The starting design was a 68-residue, three-helix minibinder modelled against a flavodoxin-like protein from Salisediminibacterium. Every structure described here, and every gain, loss or tie, was computed rather than measured.

Target sequence: MKTAVIYCSKHGTAHKTAVYISNAIPDSELIELSTSKKTDFRHYDRVILGASVHMGQINRRMKALIQHHESLLLEKRIGLFLCCMHEDMEAQLQFENAFPESLREHASAIVLPGGELIFSKMNMFEKMIVRRVTGSGDDQSTLNYQALDTFIQAMKSEAYQR

Starting binder sequence: QFSPTLYEYLDYFLYQARRIRDPRGRERLFRLVEEAIEEAGEEAGISREEVRFLLRRFRAGRRVVRRQ

The two are predicted to dock like this:
């Protein structure tokens, strides 16, 4: 089974999550949308789409991919993940805003694995902003690797059993 | 271009603002973030255009929060 793990943002939580998923799924291809020249996904049987929320929106390239390829994606085994620091109903609301209902209802598995706020990955200007707002510079992580493992197992088991 | 991590922080600040029931408290948090962007930009010598771009991005999210 040919798998694509597609995400946007080369150096963020979505990247870290996509790598974790790809490492656990044999014969998977990791595709970062901001640097990829390829947009033909017809040869994948399974597609995992993931993003982080940035100011209430997912990346425009991910939105465009979904809008332009919706019928093709609905023919595939789909997994969805959304990284955010939001909890409970707020996280669910962000997920519903990020992915259209047709894709959400079609998906074989979804996960809201949490997120990270990694102060040390920012440049000096960016750090100054965050420190002025928060008064600190500590990294934070709410990533739930057990939820990710459950999602990965759900994405793998049906394909190999059948 | 600003890091994805900065945008994740800004989204987190907007999320925190949504949880403040008092509109005056929400506005204080918005002001704190916007002032931090402006003051850090001046201190770090970042161009006015880059500061304005970042402020526009944050203010778009602020408008969404205010409609609630």
């Amino acid at each position: 089974m040919k798998t694509a793990v597609i995400y946007c943002s080369k150096h963020g939580t979505a990247h870290k999550t996509a790598v974790y998923i790809s490492n656990a799924i044999p014969d998977s291809e990791l595709i970062e949308l901001s640097t990829s020249k390829k947009t033909d996904f017809r040869h994948y049987d399974r597609v995992i789409l993931g993003a982080s929320v940035h100011m209430g929106q997912i990346n425009r390239r991910m939105k465009a991919l979904i809008q332009h390829h919706e019928s093709l994606l609905l023919e595939k085994r789909i997994g969805l993940f959304l990284c955010c620091m939001h909890e409970d109903m707020e996280a669910q609301l962000q997920f519903e805003n990020a992915f259209p209902e047709s894709l959400r209802e079609h998906a074989s598995a979804i996960v809201l694995p949490g997120g990270e706020l990694i102060f040390s990955k920012m440049n000096m200007f960016e750090k100054m902003i965050v420190r002025r707002v928060t008064g600190s510079g500590d990294d934070q992580s709410t990533l739930n690797y057990q939820a990710l493992d459950t999602f990965i197992q759900a994405m793998k088991s049906e394909a190999y059993q059948r | 271009q600003f890091s994805p991590t900065l945008y994740e922080y800004l989204d987190y600040f907007l999320y925190q603002a949504r949880r403040i029931r008092d509109p005056r408290g929400r506005e204080r948090l918005f002001r704190l973030v916007e002032e931090a962007i402006e003051e850090a930009g001046e201190e770090a010598g970042i161009s006015r255009e880059e500061v304005r771009f970042l402020l526009r991005r944050f203010r778009a999210g602020r408008r969404v929060v205010r409609r609630q």

The binder's first helix lay across the target's loops, with binder Tyr7 and Asp11 at target Met55, and binder Tyr9 and Tyr12 against target Leu117. Its second helix covered a largely nonpolar helical patch formed by target Phe125, Met128, Ile129 and Val133, and made salt bridges to target Arg132. The third helix reached target Phe125 and Met55.

Each variant was built on the incumbent, the best design up to that point. Residues below belong to the binder unless identified as the target's.

## Variant 1

One would expect the Tyr15Leu and Ile37Ala variant to bind far more weakly than the starting design. Tyr15 had rested on target His86 and Glu90, and Ile37 on target Ile129. The smaller side chains may have left gaps, but the variant could not be placed reliably on the target, and it was discarded.

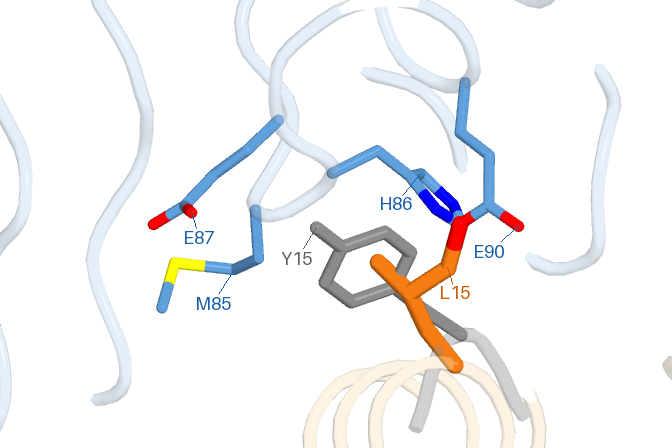
Tyr15Leu, with the old side chain in gray, the new one in orange, and target Met85, His86, Glu87 and Glu90 in blue. Throughout, dashed lines are the polar contacts of just the one model drawn; the description keeps to bonds found in a majority of the models.

## Variant 2

The predicted binding outcome for Leu6Ala, Tyr12Phe and Phe13Leu was a large loss. Leu6 had contacted target Met122, Glu126 and Ile129, Tyr12 target Met85 and Leu117, and Phe13 target Val133 and Thr134. Each substitution removed atoms, plausibly loosening the packing, though no dependable complex emerged to show which mattered.

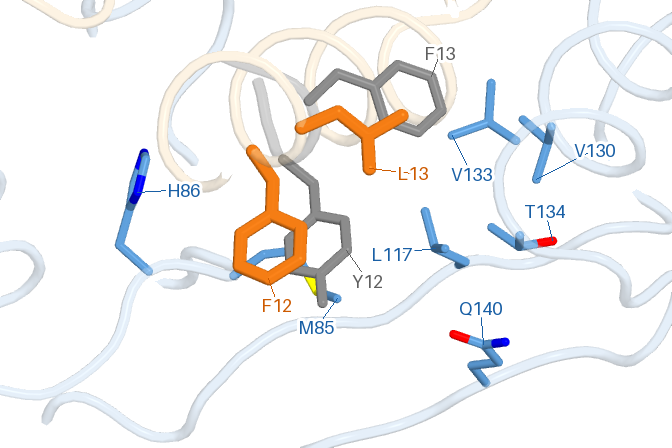
Tyr12Phe and Phe13Leu near target Met85, Leu117, Val133 and Thr134.

## Variant 3

There was reason to expect that Thr5Ile with Asp11Trp made binding much weaker. Thr5 had touched target Ile118 and Met122, while Asp11 had hydrogen-bonded to target His86 and the backbone of target Met55 and Gly56. A bulky indole probably suited that polar site poorly, but the variant's placement was too uncertain to confirm this.

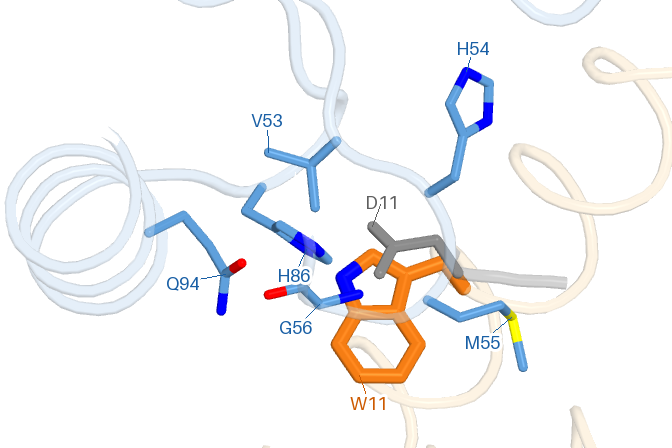
Asp11Trp beside target Val53, Met55, Gly56 and His86.

## Variant 4

Phe2Val with Leu54Ala, set against the incumbent, left a large predicted binding advantage with the incumbent. Both original side chains had leaned on target Phe125. Trimming them may have uncovered its aromatic ring, although no trustworthy bound arrangement was obtained.

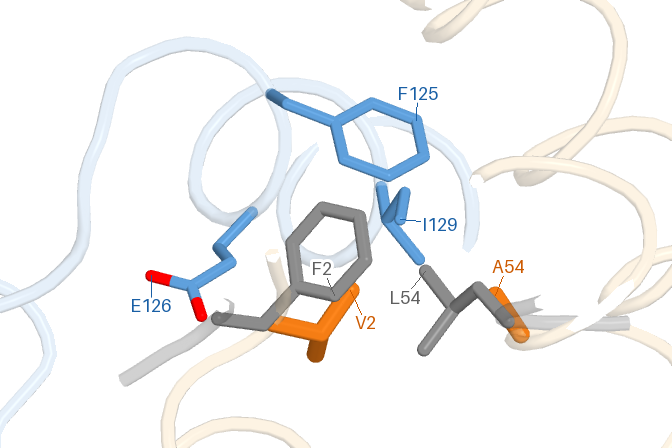
Phe2Val and Leu54Ala around target Phe125, Glu126 and Ile129.

## Variant 5

When introduced into this binder, Tyr7Phe and Leu32Phe were predicted to impair binding severely. Tyr7 had lain against target His54 and Met55, and Leu32 against target Val133. With the variant's position unresolved, the contacts did not reveal whether the missing hydroxyl or the added bulk was responsible.

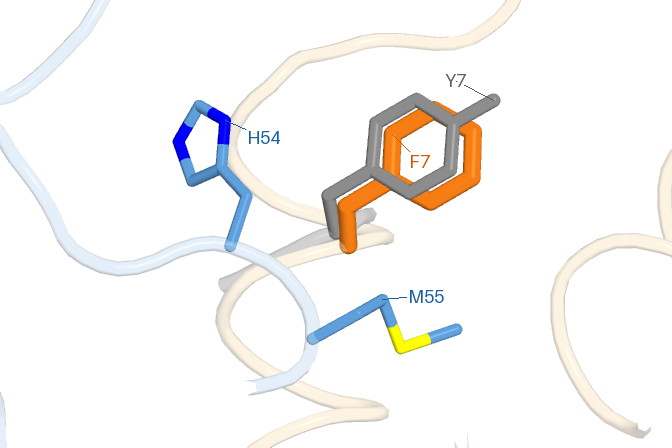
Tyr7Phe next to target His54 and Met55.

## Variant 6

The Tyr9Ile and Gly61Gln variant was expected to bind more tightly than the incumbent. Ile9 gave up tyrosine's hydrogen bonds to the backbone of target Leu117 and Phe119 but kept nonpolar contact with target Leu117, Met122 and Val130. Where glycine had made no lasting contact, Gln61 packed against target Met55 and hydrogen-bonded to its backbone. Either the more compact side chain or the new anchor could have helped, and both substitutions were carried forward.

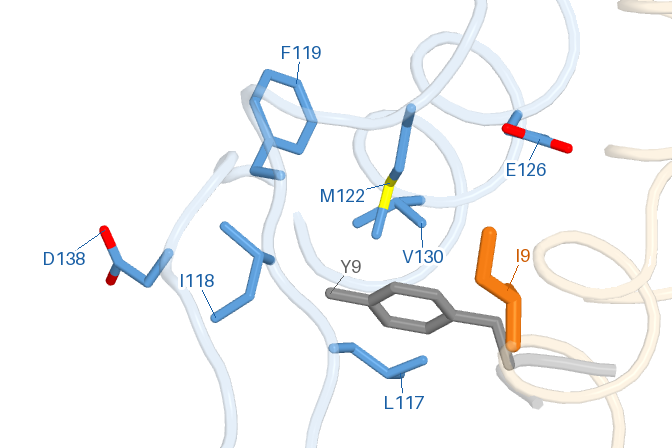
Tyr9Ile among target Leu117, Phe119, Met122 and Val130.

## Variant 7

For Ala40Tyr with Glu43Ile, the computed binding outcome was roughly a wash. Position 40 stayed on target Phe125 and Met128 while trading target Ile129 for Arg132, and position 43 remained on target Met128. The substitutions seemed to exchange comparable contacts, and neither was kept.

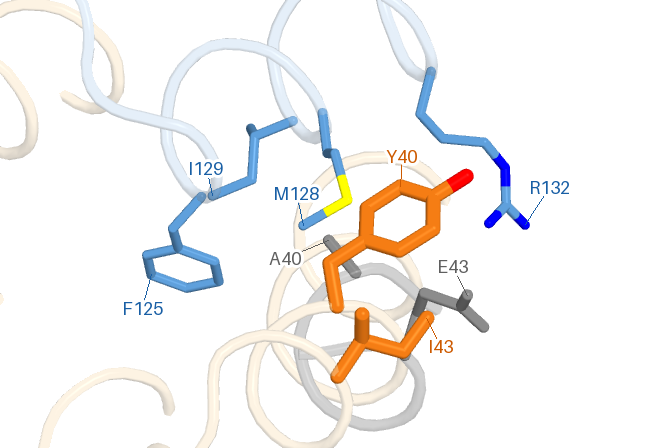
Ala40Tyr and Glu43Ile with target Phe125, Met128, Ile129 and Arg132.

## Variant 8

There were grounds to expect much weaker binding from Tyr7Ala, Tyr12Met and Ile46Trp. Ala7 scarcely reached target His54 and Met55, and Met12 lost tyrosine's packing and hydrogen bond with target Gln140. Trp46 stayed on target Phe125, but Phe2 and Ala44 left it, perhaps crowded out. Any of these losses could have contributed.

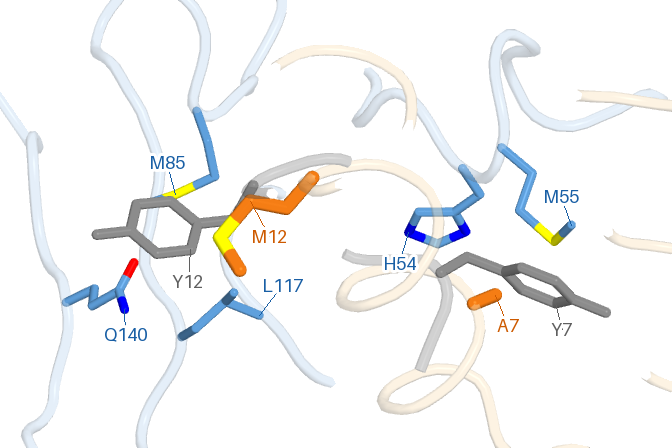
Tyr12Met and Tyr7Ala near target His54, Met55, Met85, Leu117 and Gln140.

## Variant 9

Between the incumbent and Thr5Lys with Arg18Asn, the modelled binding advantage went to the incumbent. Lys5 touched target Glu126 as threonine had. Asn18 hydrogen-bonded to target Glu90 but lost arginine's bond to target His86, and Gln61 lost its bond to target Met55. Removing a positive charge beside the acidic target Glu90 may have added to the cost.

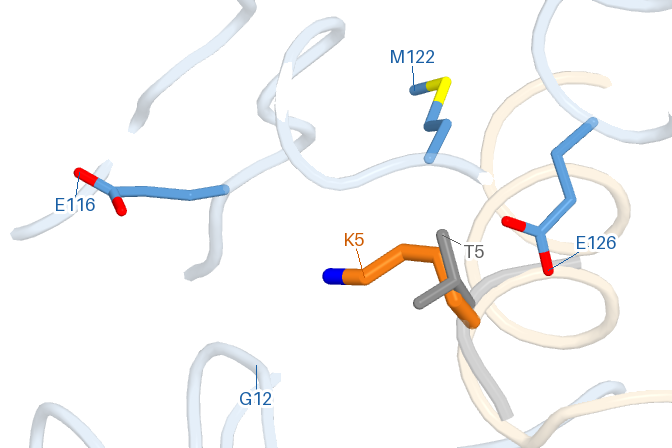
Thr5Lys with target Glu116, Met122 and Glu126.

## Variant 10

Introduced alone, Pro4Glu improved predicted binding. Proline had only grazed target Ser9 and His54, whereas glutamate packed against both and hydrogen-bonded to the serine. Arg57 also gained a bond to the backbone of target His54. A longer side chain able to accept hydrogen bonds apparently suited these polar loops, and Glu4 joined the incumbent.

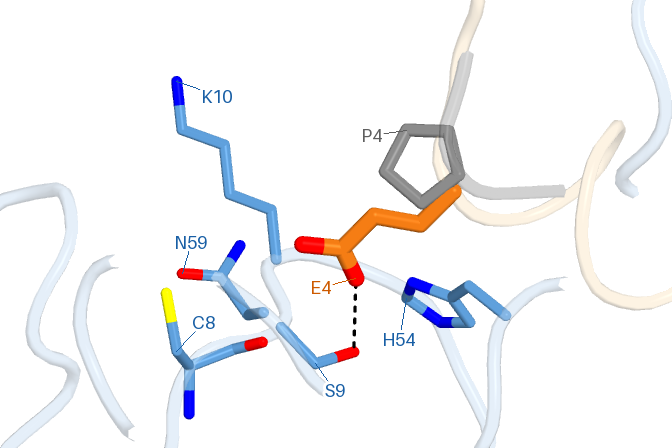
Pro4Glu beside target Ser9, Lys10 and His54.

## Variant 11

One would expect Glu8Asn with Ile9Arg to leave the binder far more weakly bound than the incumbent. Position 8 switched its hydrogen bond from target Ser52 to His54. Arg9 remained among target Leu117, Met122 and Val130, nonpolar neighbors likely to accommodate a charge poorly, although its effect was not isolated.

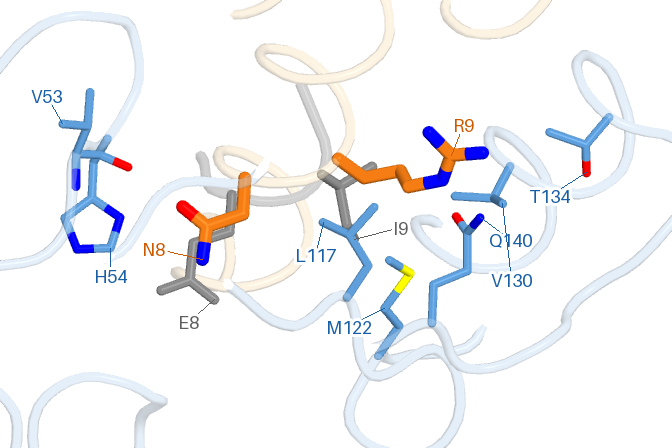
Ile9Arg and Glu8Asn among target His54, Leu117, Met122 and Val130.

## Variant 12

The predicted binding outcome for Glu4Pro, Arg18Pro and Ala40Met was a loss. Pro4 gave up the hydrogen bond to target Ser9, undoing the earlier gain. Pro18 forfeited a salt bridge to target Glu90 and may also have strained the first helix. Met40 kept alanine's partners, making the prolines the likelier cause.

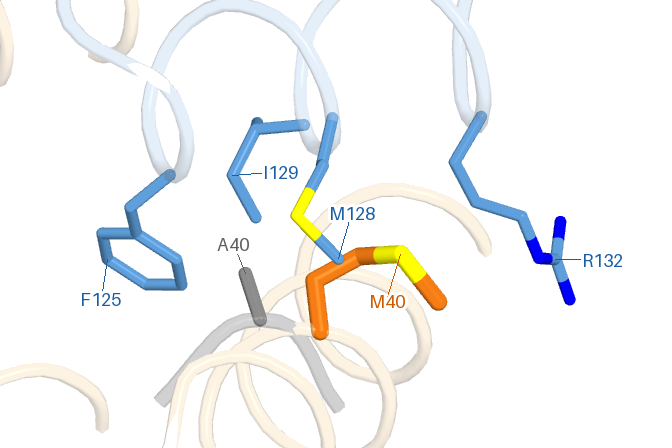
Ala40Met against target Phe125, Met128, Ile129 and Arg132.

## Variant 13

Phe2Val, Leu6Asn and Ala40Trp gave reason to expect far weaker binding. All three positions lost contact with target Phe125. Val2 found no steady partner, Asn6 hydrogen-bonded to target Glu126, and Trp40 lay on target Glu126 and Ile129. Breaking up the nonpolar cluster around the target's ring probably shifted the binder.

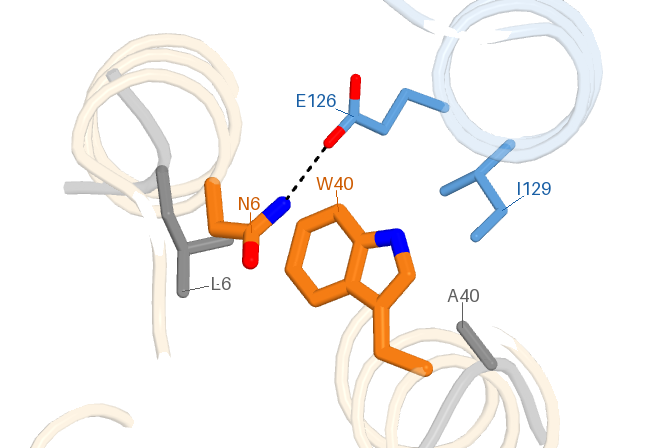
Ala40Trp and Leu6Asn near target Glu126 and Ile129, with the old binder overlaid on the new pose.

## Variant 14

Phe13Tyr with Glu39Asp ended in an approximate tie with the incumbent in predicted binding. Tyr13 held target Val133 and Thr134 but not Val130, and Asp39 preserved the salt bridge to target Arg132. Retaining the ring and the charge apparently sufficed, and the incumbent stood.

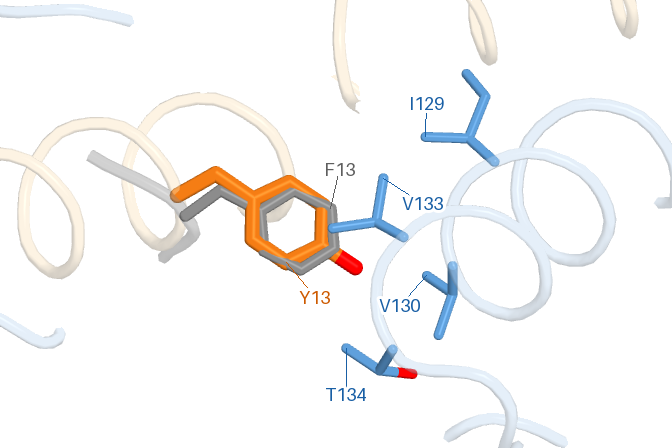
Phe13Tyr beside target Ile129, Val130, Val133 and Thr134.

## Variant 15

On its own, Asp11Asn was predicted to impair binding. Both side chains rested on target Val53 and no contact was lost, so the contacts did not explain the result. Because the two are nearly the same size, the comparison suggested that the negative charge mattered.

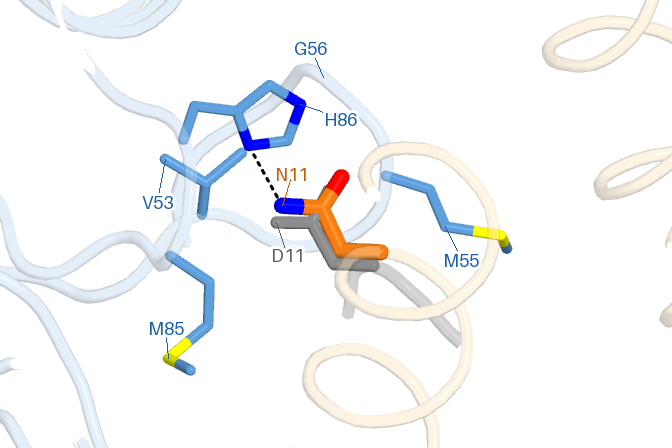
Asp11Asn with target Val53, Met55, Met85 and His86.

## Variant 16

The Glu4Tyr and Glu8Asp variant was expected to bind more weakly than the incumbent. Tyr4 still lay against target Ser9 and His54, but its hydrogen bond went to target Asn59 in place of the serine. Asp8 bonded to target His54 rather than Ser52. Either rearrangement could have been responsible.

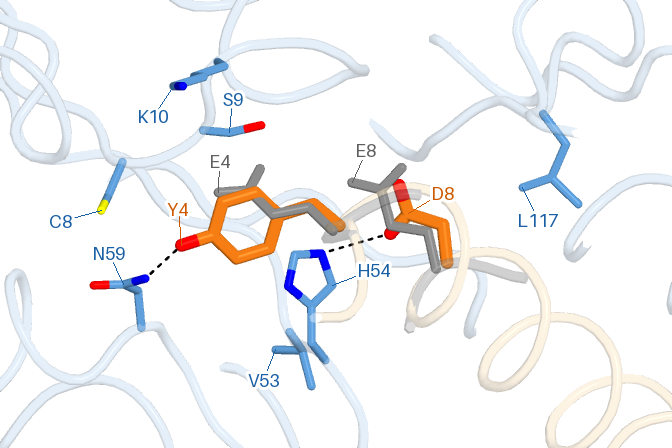
Glu4Tyr and Glu8Asp near target Ser9, His54 and Asn59.

## Variant 17

For Tyr12Trp with Tyr15Ser, the computed binding outcome was a gain. Trp12 kept contact with target Met85, Leu117 and Gln140 and reached target Thr134, though the hydrogen bond to the glutamine was lost. Ser15 replaced tyrosine's contacts along target Met85, His86 and Glu87 with a hydrogen bond to the methionine's backbone. The broader ring and smaller neighbor may have fitted better together, and both were retained.

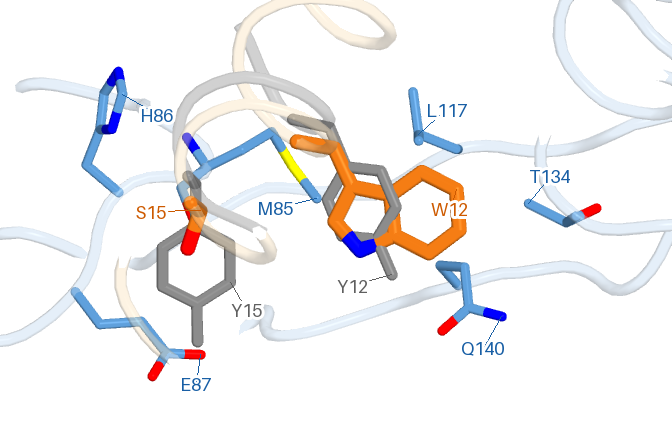
Tyr12Trp and Tyr15Ser among target Met85, Leu117, Thr134 and Gln140.

## Variant 18

There was reason to expect stronger binding from Thr5Ile, Glu8Asp and Arg19Lys. Ile5 added target Lys121 to threonine's contact with target Glu126. Glu8 and Arg19 had only brushed the target in the incumbent, whereas Asp8 hydrogen-bonded to target His54 and touched target Met85, and Lys19 formed a salt bridge with target Glu87. All three were carried forward. Thr5Ile and Glu8Asp had each appeared in a losing variant, so the accompanying residues probably mattered.

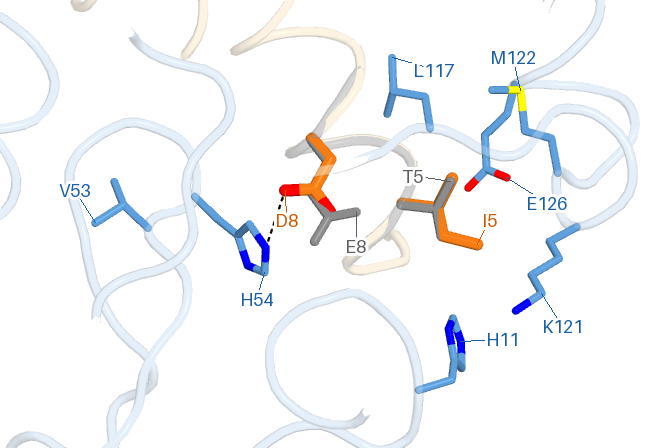
Glu8Asp and Thr5Ile with target His54, Lys121 and Glu126.

## Variant 19

Val33Ile with Glu43Arg, matched against the incumbent, came out about level in modelled binding. Ile33 stayed on target Val133 and Arg43 on target Met128. Position 43 lost its salt bridge to target Arg132, but Glu35 formed one, possibly compensating. Neither substitution was adopted.

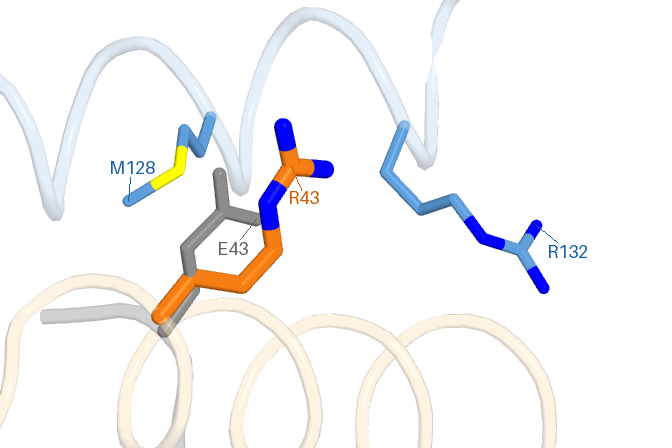
Glu43Arg beside target Met128 and Arg132.

## The final design

Variant 18 was the best overall and was predicted to bind far better than the starting design, with a confidently modelled interface. It carried Pro4Glu, Thr5Ile, Glu8Asp, Tyr9Ile, Tyr12Trp, Tyr15Ser, Arg19Lys and Gly61Gln.

Final binder sequence: QFSEILYDILDWFLSQARKIRDPRGRERLFRLVEEAIEEAGEEAGISREEVRFLLRRFRAQRRVVRRQ

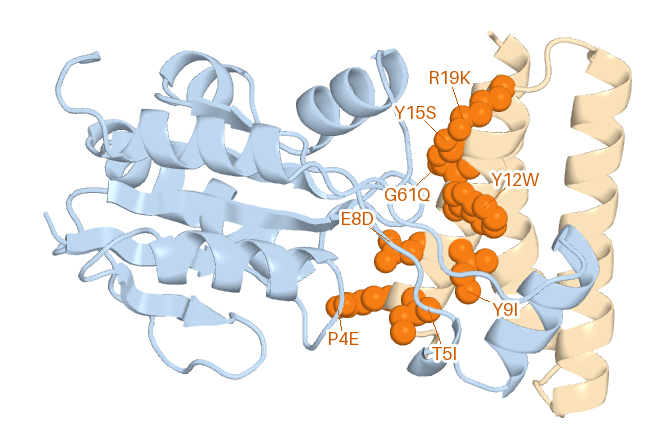
The final complex, with the target in pale blue, the binder in pale orange and the side chains that differ from the start as orange spheres.

## What the predictions favored

The predictions favored a first helix with nonpolar side chains at its center: isoleucine at 9 against target Leu117, Met122 and Val130, tryptophan at 12 spanning target Met85 and Thr134, and an aromatic ring at 13 on target Val133. The better designs also kept Tyr7 on target His54 and Met55, and enclosed target Phe125 with Phe2, Leu6, Ile46 and Leu54.

Around this packing, they favored polar groups matched to nearby partners: Glu4 for target Ser9, Asp8 for target His54, Asp11 and Gln61 for the backbone of target Met55, Ser15 for the backbone of target Met85, and positive charges at 18 and 19 for target Glu90 and Glu87. Only the preferences for glutamate over proline at 4 and aspartate over asparagine at 11 were isolated, and the rest were inferred from combined substitutions.

Second-helix positions 33, 39, 40 and 43 tolerated some change without predicted benefit. The changes to avoid, judging from the predicted losses, were shrinking the side chains around target Phe125 or making them polar, placing a charge at 9, replacing Asp11, and putting proline at 4 or 18.